A surface that mixes acidic, basic and oily side chains poses a chemical problem: a partner must cover the nonpolar patches without stranding a charge or leaving a buried backbone group unpaired. Our site, on an N-acetyltransferase from Pseudoclavibacter, spreads this mixture across helices, a short strand and loops. The binder is a nanobody with three variable loops, CDR1 to CDR3.

Target sequence: MDGMSGTVFRQDTESERFVLRDEEGALLSAVDYRVNGPVIALTHVFTPPALRGRGWAAEAMRHTVDHIAQQGDLRVRPSCWYAARWFERHPERASLLVDASAAH

Starting nanobody: QVQLVESGGGLVQPGGSLRLSCAASGSTSSISAMGWYRQAPGEQRESVASMDSEGEATYADSVKGRFTISRDNAKNTVALQMNSLKPEDTAVYYCHALSFSGFGARVYWGQGTQVTVSS

Folding the sequences together gives this model.
Amino acid sequence: MDGMSGTVFRQDTESERFVLRDEEGALLSAVDYRVNGPVIALTHVFTPPALRGRGWAAEAMRHTVDHIAQQGDLRVRPSCWYAARWFERHPERASLLVDASAAH
Amino acid sequence: QVQLVESGGGLVQPGGSLRLSCAASGSTSSISAMGWYRQAPGEQRESVASMDSEGEATYADSVKGRFTISRDNAKNTVALQMNSLKPEDTAVYYCHALSFSGFGARVYWGQGTQVTVSS
Repeated sequence: MDGMSGTVFRQDTESERFVLRDEEGALLSAVDYRVNGPVIALTHVFTPPALRGRGWAAEAMRHTVDHIAQQGDLRVRPSCWYAARWFERHPERASLLVDASAAH
Repeated sequence: QVQLVESGGGLVQPGGSLRLSCAASGSTSSISAMGWYRQAPGEQRESVASMDSEGEATYADSVKGRFTISRDNAKNTVALQMNSLKPEDTAVYYCHALSFSGFGARVYWGQGTQVTVSS
């Protein structure tokens, strides 16, 4: 429970989402995904309305991106505006994105 | 499809300055962010600076206060003013662009321009 203010992050493979909860199990934010071959698309970022504006979506994205980077076998396609905006604000992570210029 | 063309690299003495420029062409209406990465021999490519479509800039800690990114959205260009250059800034500098389309966000890379800081 150190370092993350008492949050728990898990990948829920059955529902195809990454979930950030507090220690009591309450949902803080979730990142929906879909995997096609070597690409993981981040399709939706959800935060309960009462919890919006507190940074939970950004924390869920950070954990999600760190998890994907640690696995090392997928390139990321941010397929919703929040995920795309997150990568705009974290240019140090842009190398994880699908590379459109490598068509050859 | 987006093509990126860098210019402005070269050889400079420590403490000197260079200005890099990058022009985007092709399907540029979908570009949301542009910026710069660099790669020194034997190292991984690292982010240097990026600017989103609203003009918000982000910098690596190692270049804050010395480098300034600017963008001309009408011309789809991004520039990097590099002041107080150090030998550790020696690298190939790559322009990049994030593009958002119906298929999500993707990254395009330029071919790179060499910056060498040496006495």

Numbering is sequential along each chain, with no antibody scheme. Every structure and every effect on binding here is a computed prediction, and none is measured. Each design mutates the best one so far, called the reference, and is compared with it. Mutations are always in the binder.

## Design 1

Problem: Does binding survive A105E intact?

Solution: No, it is predicted to weaken sharply. In CDR3, A105 rests against the target's P78 and hydrogen-bonds to it, backbone to backbone. The glutamate variant finds no reliable pose, plausibly because a charge is costly in this nonpolar spot.

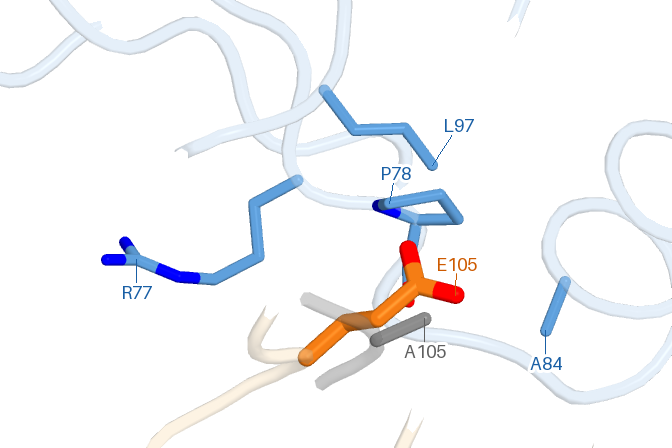
A105E laid onto the earlier pose near target P78, A84 and L97, with the old side chain gray, the new one orange and target residues blue. These views use one predicted model apiece and draw its polar contacts as dashes; the text goes by what most predictions agree on, which may be fewer bonds.

## Design 2

Problem: Is L98E a good idea or a bad one for binding?

Solution: A bad one, with a steep predicted drop. CDR3's L98 lies against target E88 and L97. No dependable complex emerges with glutamate, which would replace an oily contact and bring one acid close to another.

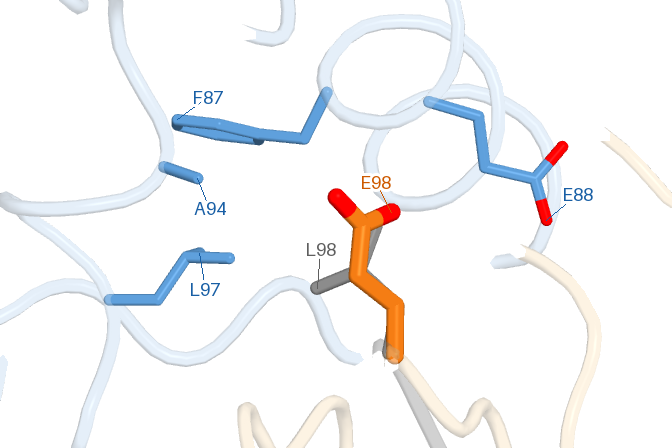
L98E laid onto the earlier pose near target F87, E88 and L97.

## Design 3

Problem: In which direction does Y108N move binding?

Solution: Far downward, by prediction. Y108, at the end of CDR3, covers the target's loop residues A100 and S101. With asparagine the pose becomes uncertain, suggesting that a small amide cannot replace the broad ring.

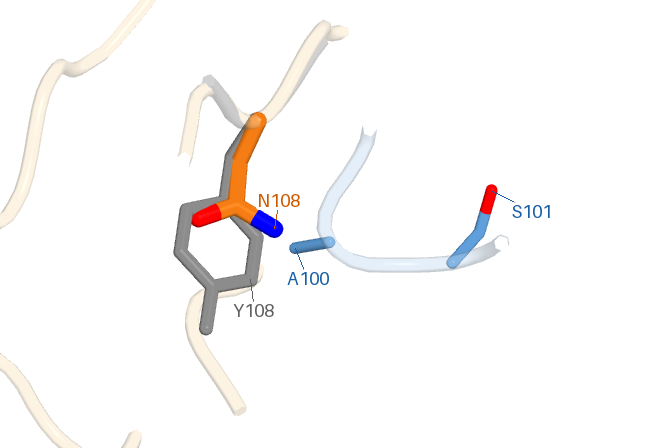
Y108N with target A100 and S101.

## Design 4

Problem: What is the expected effect of A33L+Y108V?

Solution: It is expected to diminish binding greatly. A33 in CDR1 touches target E88, where leucine may be crowded, while valine removes the ring lying over target A100 and S101. The model cannot place this variant convincingly, and either mutation could be responsible.

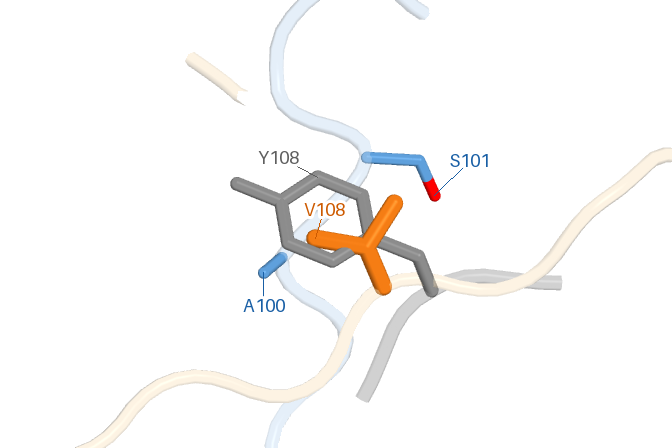
Y108V with target A100 and S101.

## Design 5

Problem: Would F103Y+R106S be worth keeping?

Solution: Yes, predicted binding improves greatly, and this becomes the reference. Within CDR3, position 103 moves its backbone hydrogen bond from target R77 to S79. The long R106 leaned on target A100, whereas serine sits against V98. The loop may settle better without the bulky cation, but neither mutation is tested alone.

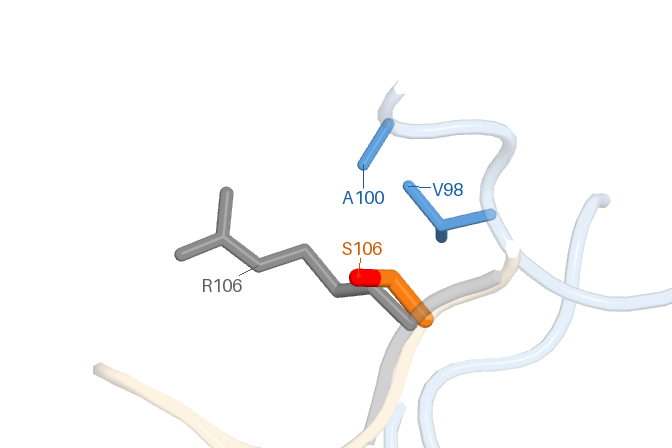
R106S with target V98 and A100.

## Design 6

Problem: Would F100R count as an affinity-maturing mutation?

Solution: Yes, predicted affinity rises, and it is carried forward. CDR3's F100 offered only packing against target A84. Arginine preserves that contact and adds packing and a salt bridge with target E88. Pairing this acid probably outweighs the contacts that framework residue Y37 loses with target P91 and A94.

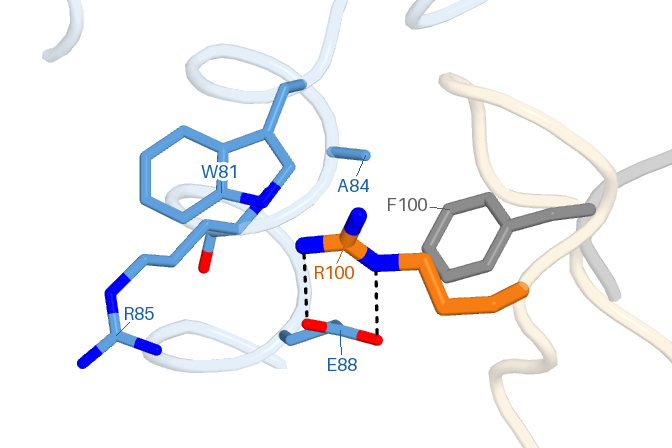
F100R with target A84, R85 and E88.

## Design 7

Problem: Does binding come through L98K intact?

Solution: No, the prediction is far weaker. The binder's L98 now nestles against target F87, E88 and L97. Lysine might seem a partner for E88, yet it gives no trustworthy pose. Both charges have now failed here, so the position apparently needs a nonpolar side chain.

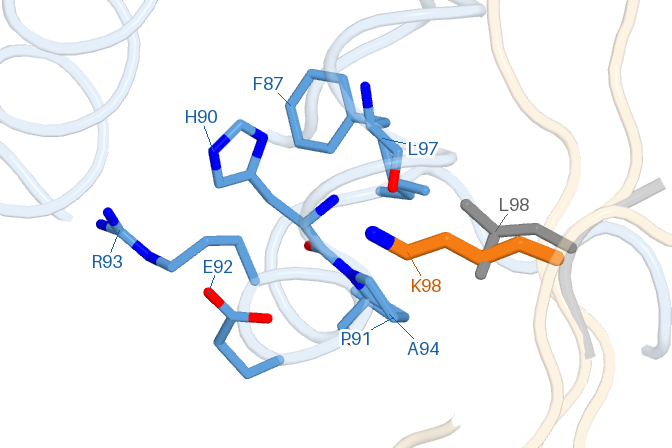
L98K laid onto the earlier pose near target F87, A94 and L97.

## Design 8

Problem: Is D52L+A105L a good or a bad idea?

Solution: A good one: computed affinity rises, giving a new reference. Position 105 keeps its backbone bond to target P78, and where alanine touched only A84, leucine also reaches P78, E88 and L97. In CDR2, D52 gives up packing on target R89 and P91 and a salt bridge to R89. L52 leans on target E88 instead, and the binder's E56 takes over the bridge. Fuller nonpolar packing is a likely benefit, though the mutations share the credit.

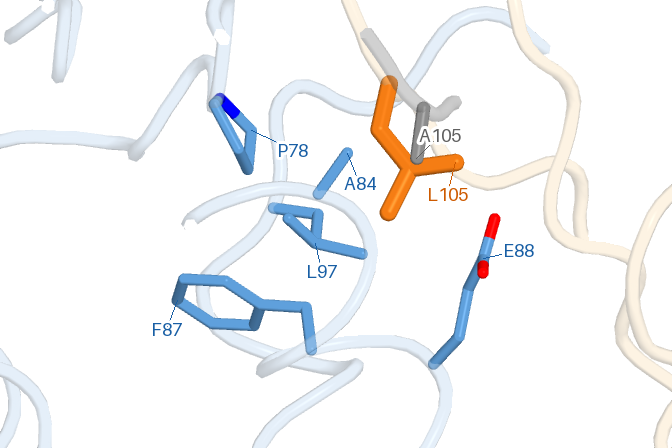
A105L with target P78, A84, E88 and L97.

## Design 9

Problem: Which way does binding go with V107T+Y108L?

Solution: Steeply downward in the model. In CDR3, threonine retains valine's contact with target L97 and its backbone bonds to V98 and A100. L108 still touches target A100 but loses S101, and the binder's Y37 loses hydrogen bonds to the backbone of target E92, A94 and S95. Given Y108N, the missing ring is the likelier cause, though threonine may contribute.

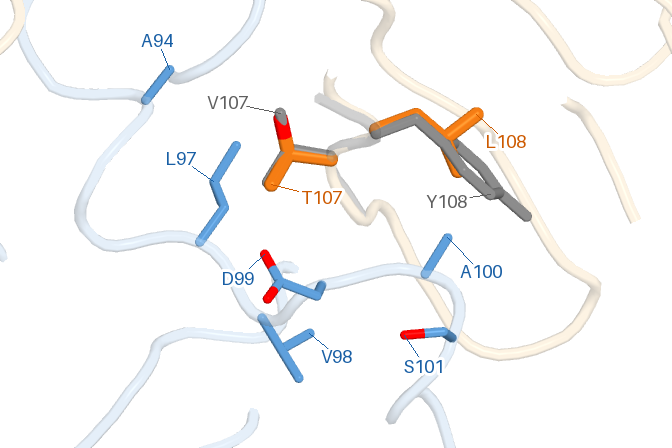
V107T+Y108L with target L97, V98, A100 and S101.

## Design 10

Problem: What should we expect from E54Q?

Solution: Diminished binding is expected. E54 in CDR2 forms a salt bridge with target R85, while glutamine only grazes target R89. The two side chains are nearly the same shape, so the charge is probably what matters.

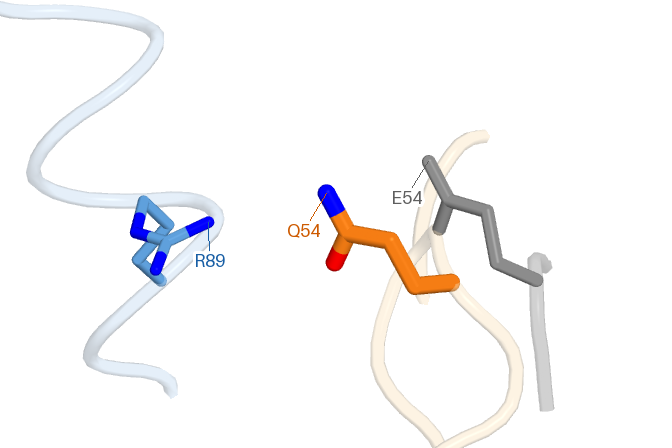
E54Q near target R89, with the old binder laid onto the new pose.

## Design 11

Problem: Is E56D+L105I worth adopting?

Solution: No, modelled binding declines. Aspartate keeps the charge at CDR2 position 56 but seems too short, and the bridge to target R89 disappears. Isoleucine at 105 loses both the contact with target L97 and the backbone bond to P78. The bridge from binder E54 to target R85 also goes, leaving several possible causes.

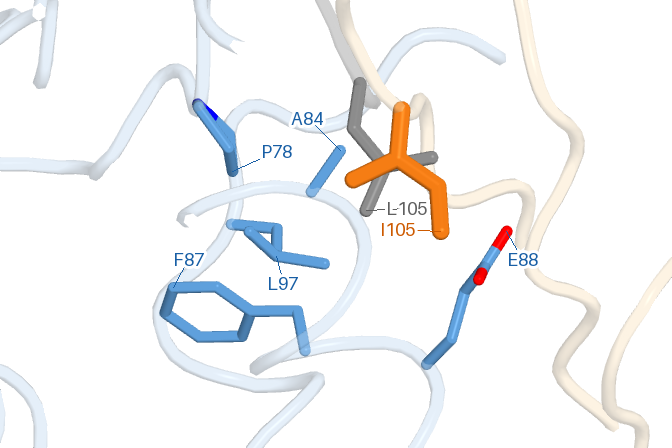
L105I with target P78, A84, E88 and L97.

## Design 12

Problem: Does L52T+V107S mature affinity?

Solution: No, it erodes predicted affinity. The smaller residue at 52 leaves target E88 for R89 and P91. Serine at 107 still touches target L97 and bonds to the backbone of A100, but loses the bond to V98. Valine favors an extended backbone and may hold that pairing better, although its role is not isolated.

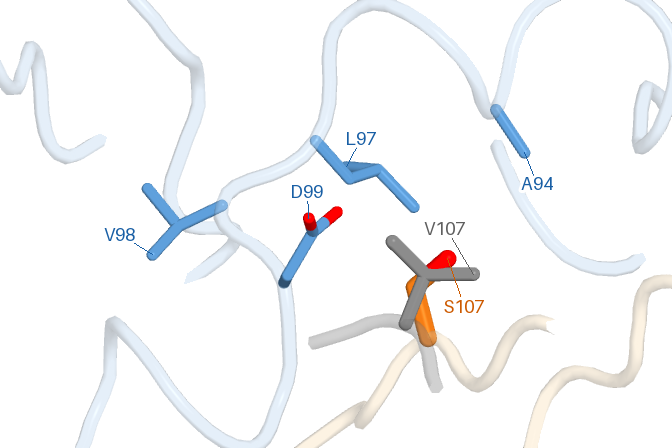
V107S with target L97, V98 and D99.

## Design 13

Problem: Does binding withstand L52S+E56K?

Solution: No, it weakens in the prediction. Serine at 52 also shifts from target E88 to R89 and P91. Lysine at 56 cannot pair with target R89 and makes no lasting contact, and binder E54 loses target R85. New hydrogen bonds from binder S53 to the backbone of target E88 apparently do not compensate.

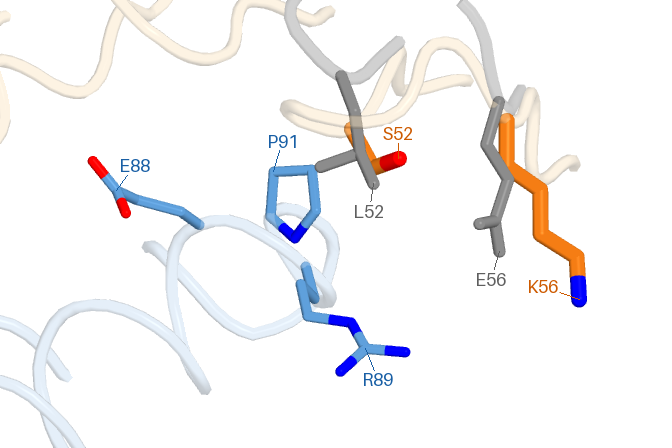
L52S+E56K near target E88, R89 and P91, with the old binder laid onto the new pose.

## Design 14

Problem: Is Y103A+G104S good or bad for binding?

Solution: Neither, really. Predicted binding holds about steady, and the reference stays. By now both CDR3 residues merely brush the target around R77 and S79. Alanine gains packing and a backbone bond with target C80, while serine stays marginal. The ring at 103 seems dispensable in this setting.

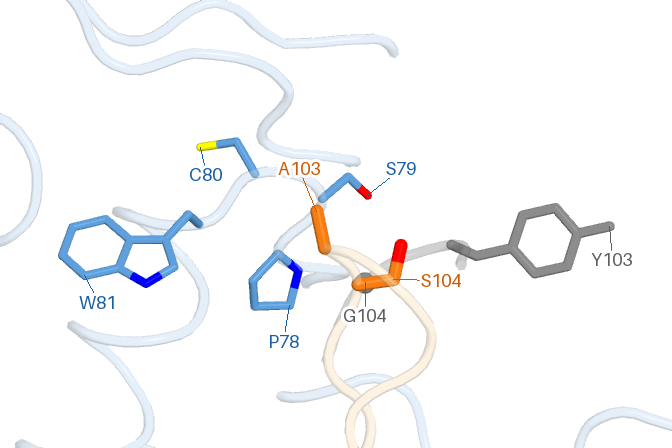
Y103A+G104S near target P78, S79 and C80, with the old binder laid onto the new pose.

## Design 15

Problem: In which direction does S32T+G104T take binding?

Solution: Downward, according to the model. Threonine preserves the hydrogen bond from CDR1 position 32 to target E88, and T104 gains packing on target R77. Binder L98 and L105 slip off target L97, but that also happens in design 14 at no evident cost. The contacts do not clearly explain this decline.

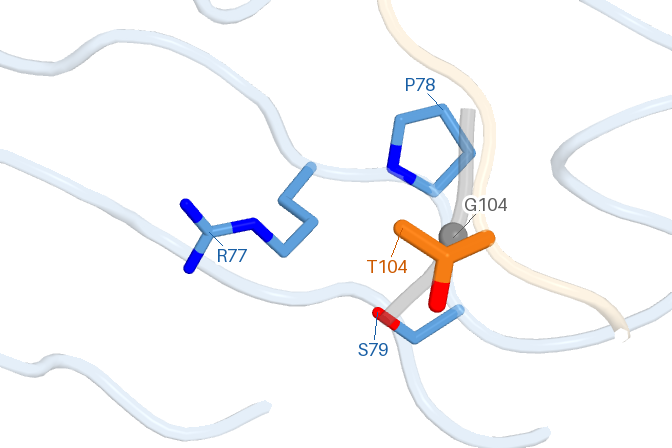
G104T with target R77, P78 and S79.

## Design 16

Problem: What effect is expected of S32T+E56R?

Solution: It is expected to reduce binding. T32 keeps its hydrogen bond to target E88 and adds packing there. R56 finds no stable partner, so the bridge to target R89 is lost, as is the one from binder E54 to target R85. Charge reversal is a plausible cause, but S32T appears in the previous decline too.

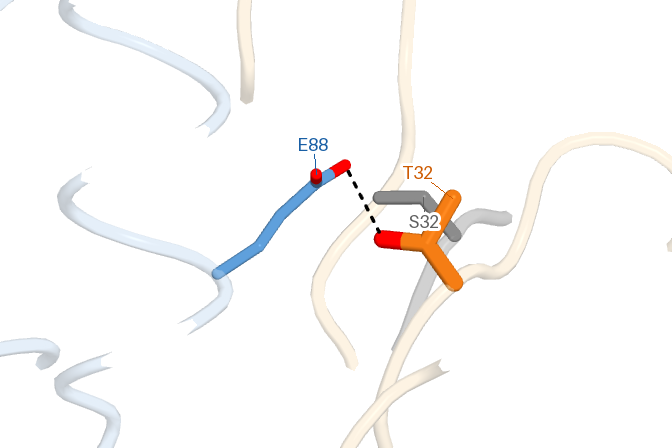
S32T with target E88.

## Design 17

Problem: Would L52Y+E56R be worth keeping?

Solution: No, predicted binding falls. Tyrosine at 52 lies on target R89 and P91 instead of E88. R56 now sits close to target R89, turning an attraction into a likely repulsion, and binder E54 again loses target R85. The ring's own effect cannot be separated from these changes.

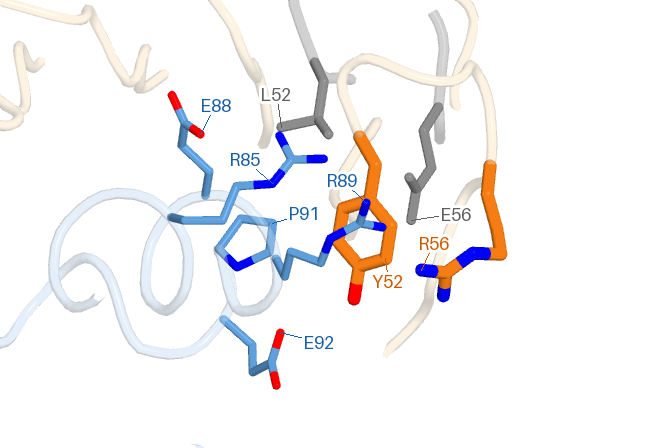
L52Y+E56R with target R85, E88, R89 and P91.

## Design 18

Problem: Is L105I on its own affinity-maturing?

Solution: No, computed affinity drops. This time isoleucine keeps the backbone bond to target P78 and the packing on P78, A84 and E88, but it again misses L97. Binder E54 also loses its bridge to target R85. Since the two residues are isomers, shape is the likely issue: branching next to the backbone seems to fit less well.

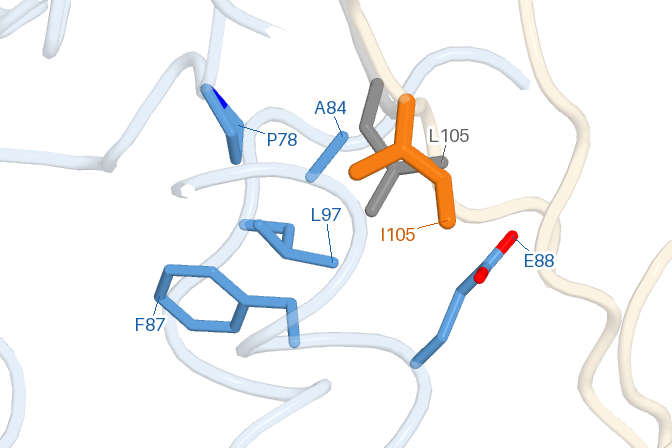
L105I with target P78, A84, E88 and L97.

## Design 19

Problem: Does binding survive L52F intact?

Solution: No, it is predicted to weaken. Phenylalanine contacts target E88 just as leucine does, but binder T58 leaves target P91, and binder L98 and L105 leave target L97. The larger ring may nudge the pose, though such shifts recur in other designs and do not settle the cause.

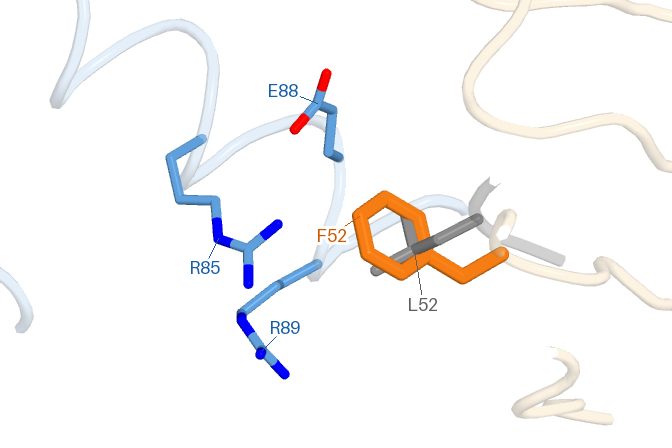
L52F with target R85, E88 and R89.

## What the target wants

The best overall is design 8, which carries D52L+F100R+F103Y+A105L+R106S. It has a confidently modelled interface and is predicted to bind far better than the start.

Final nanobody: QVQLVESGGGLVQPGGSLRLSCAASGSTSSISAMGWYRQAPGEQRESVASMLSEGEATYADSVKGRFTISRDNAKNTVALQMNSLKPEDTAVYYCHALSRSGYGLSVYWGQGTQVTVSS

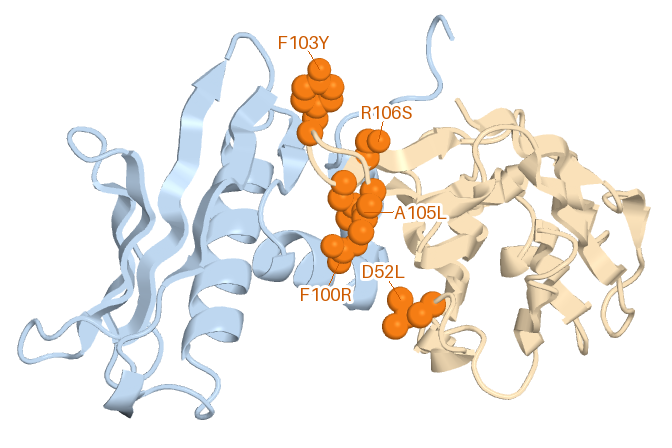
The whole final complex, with the target pale blue, the binder pale orange and side chains that differ from the start as orange spheres.

The predictions favor a nonpolar CDR3 core, with binder L98, L105 and V107 gathered around target L97 and the aromatic Y108 over target A100 and S101. Backbone hydrogen bonds tie binder 105 to target P78, and binder 107 to target V98 and A100. Framework residues Y37 and W109, never mutated here, add contacts around target S95.

Around that core, they favor matched charges: binder R100 for target E88, and glutamates at binder 54 and 56 for target R85 and R89. Binder S32 also hydrogen-bonds to target E88, and leucine, resting on the same residue, is the preferred choice at binder 52. Binder 103 and 104 appear to tolerate small side chains.

The predictions argue most strongly against a charge at binder 98, an acid at 105 and loss of the ring at 108. They also disfavor neutralizing 54, isoleucine at 105 and phenylalanine at 52. Shortening or reversing the acid at 56 looks unfavorable too, although that evidence comes only from paired mutations.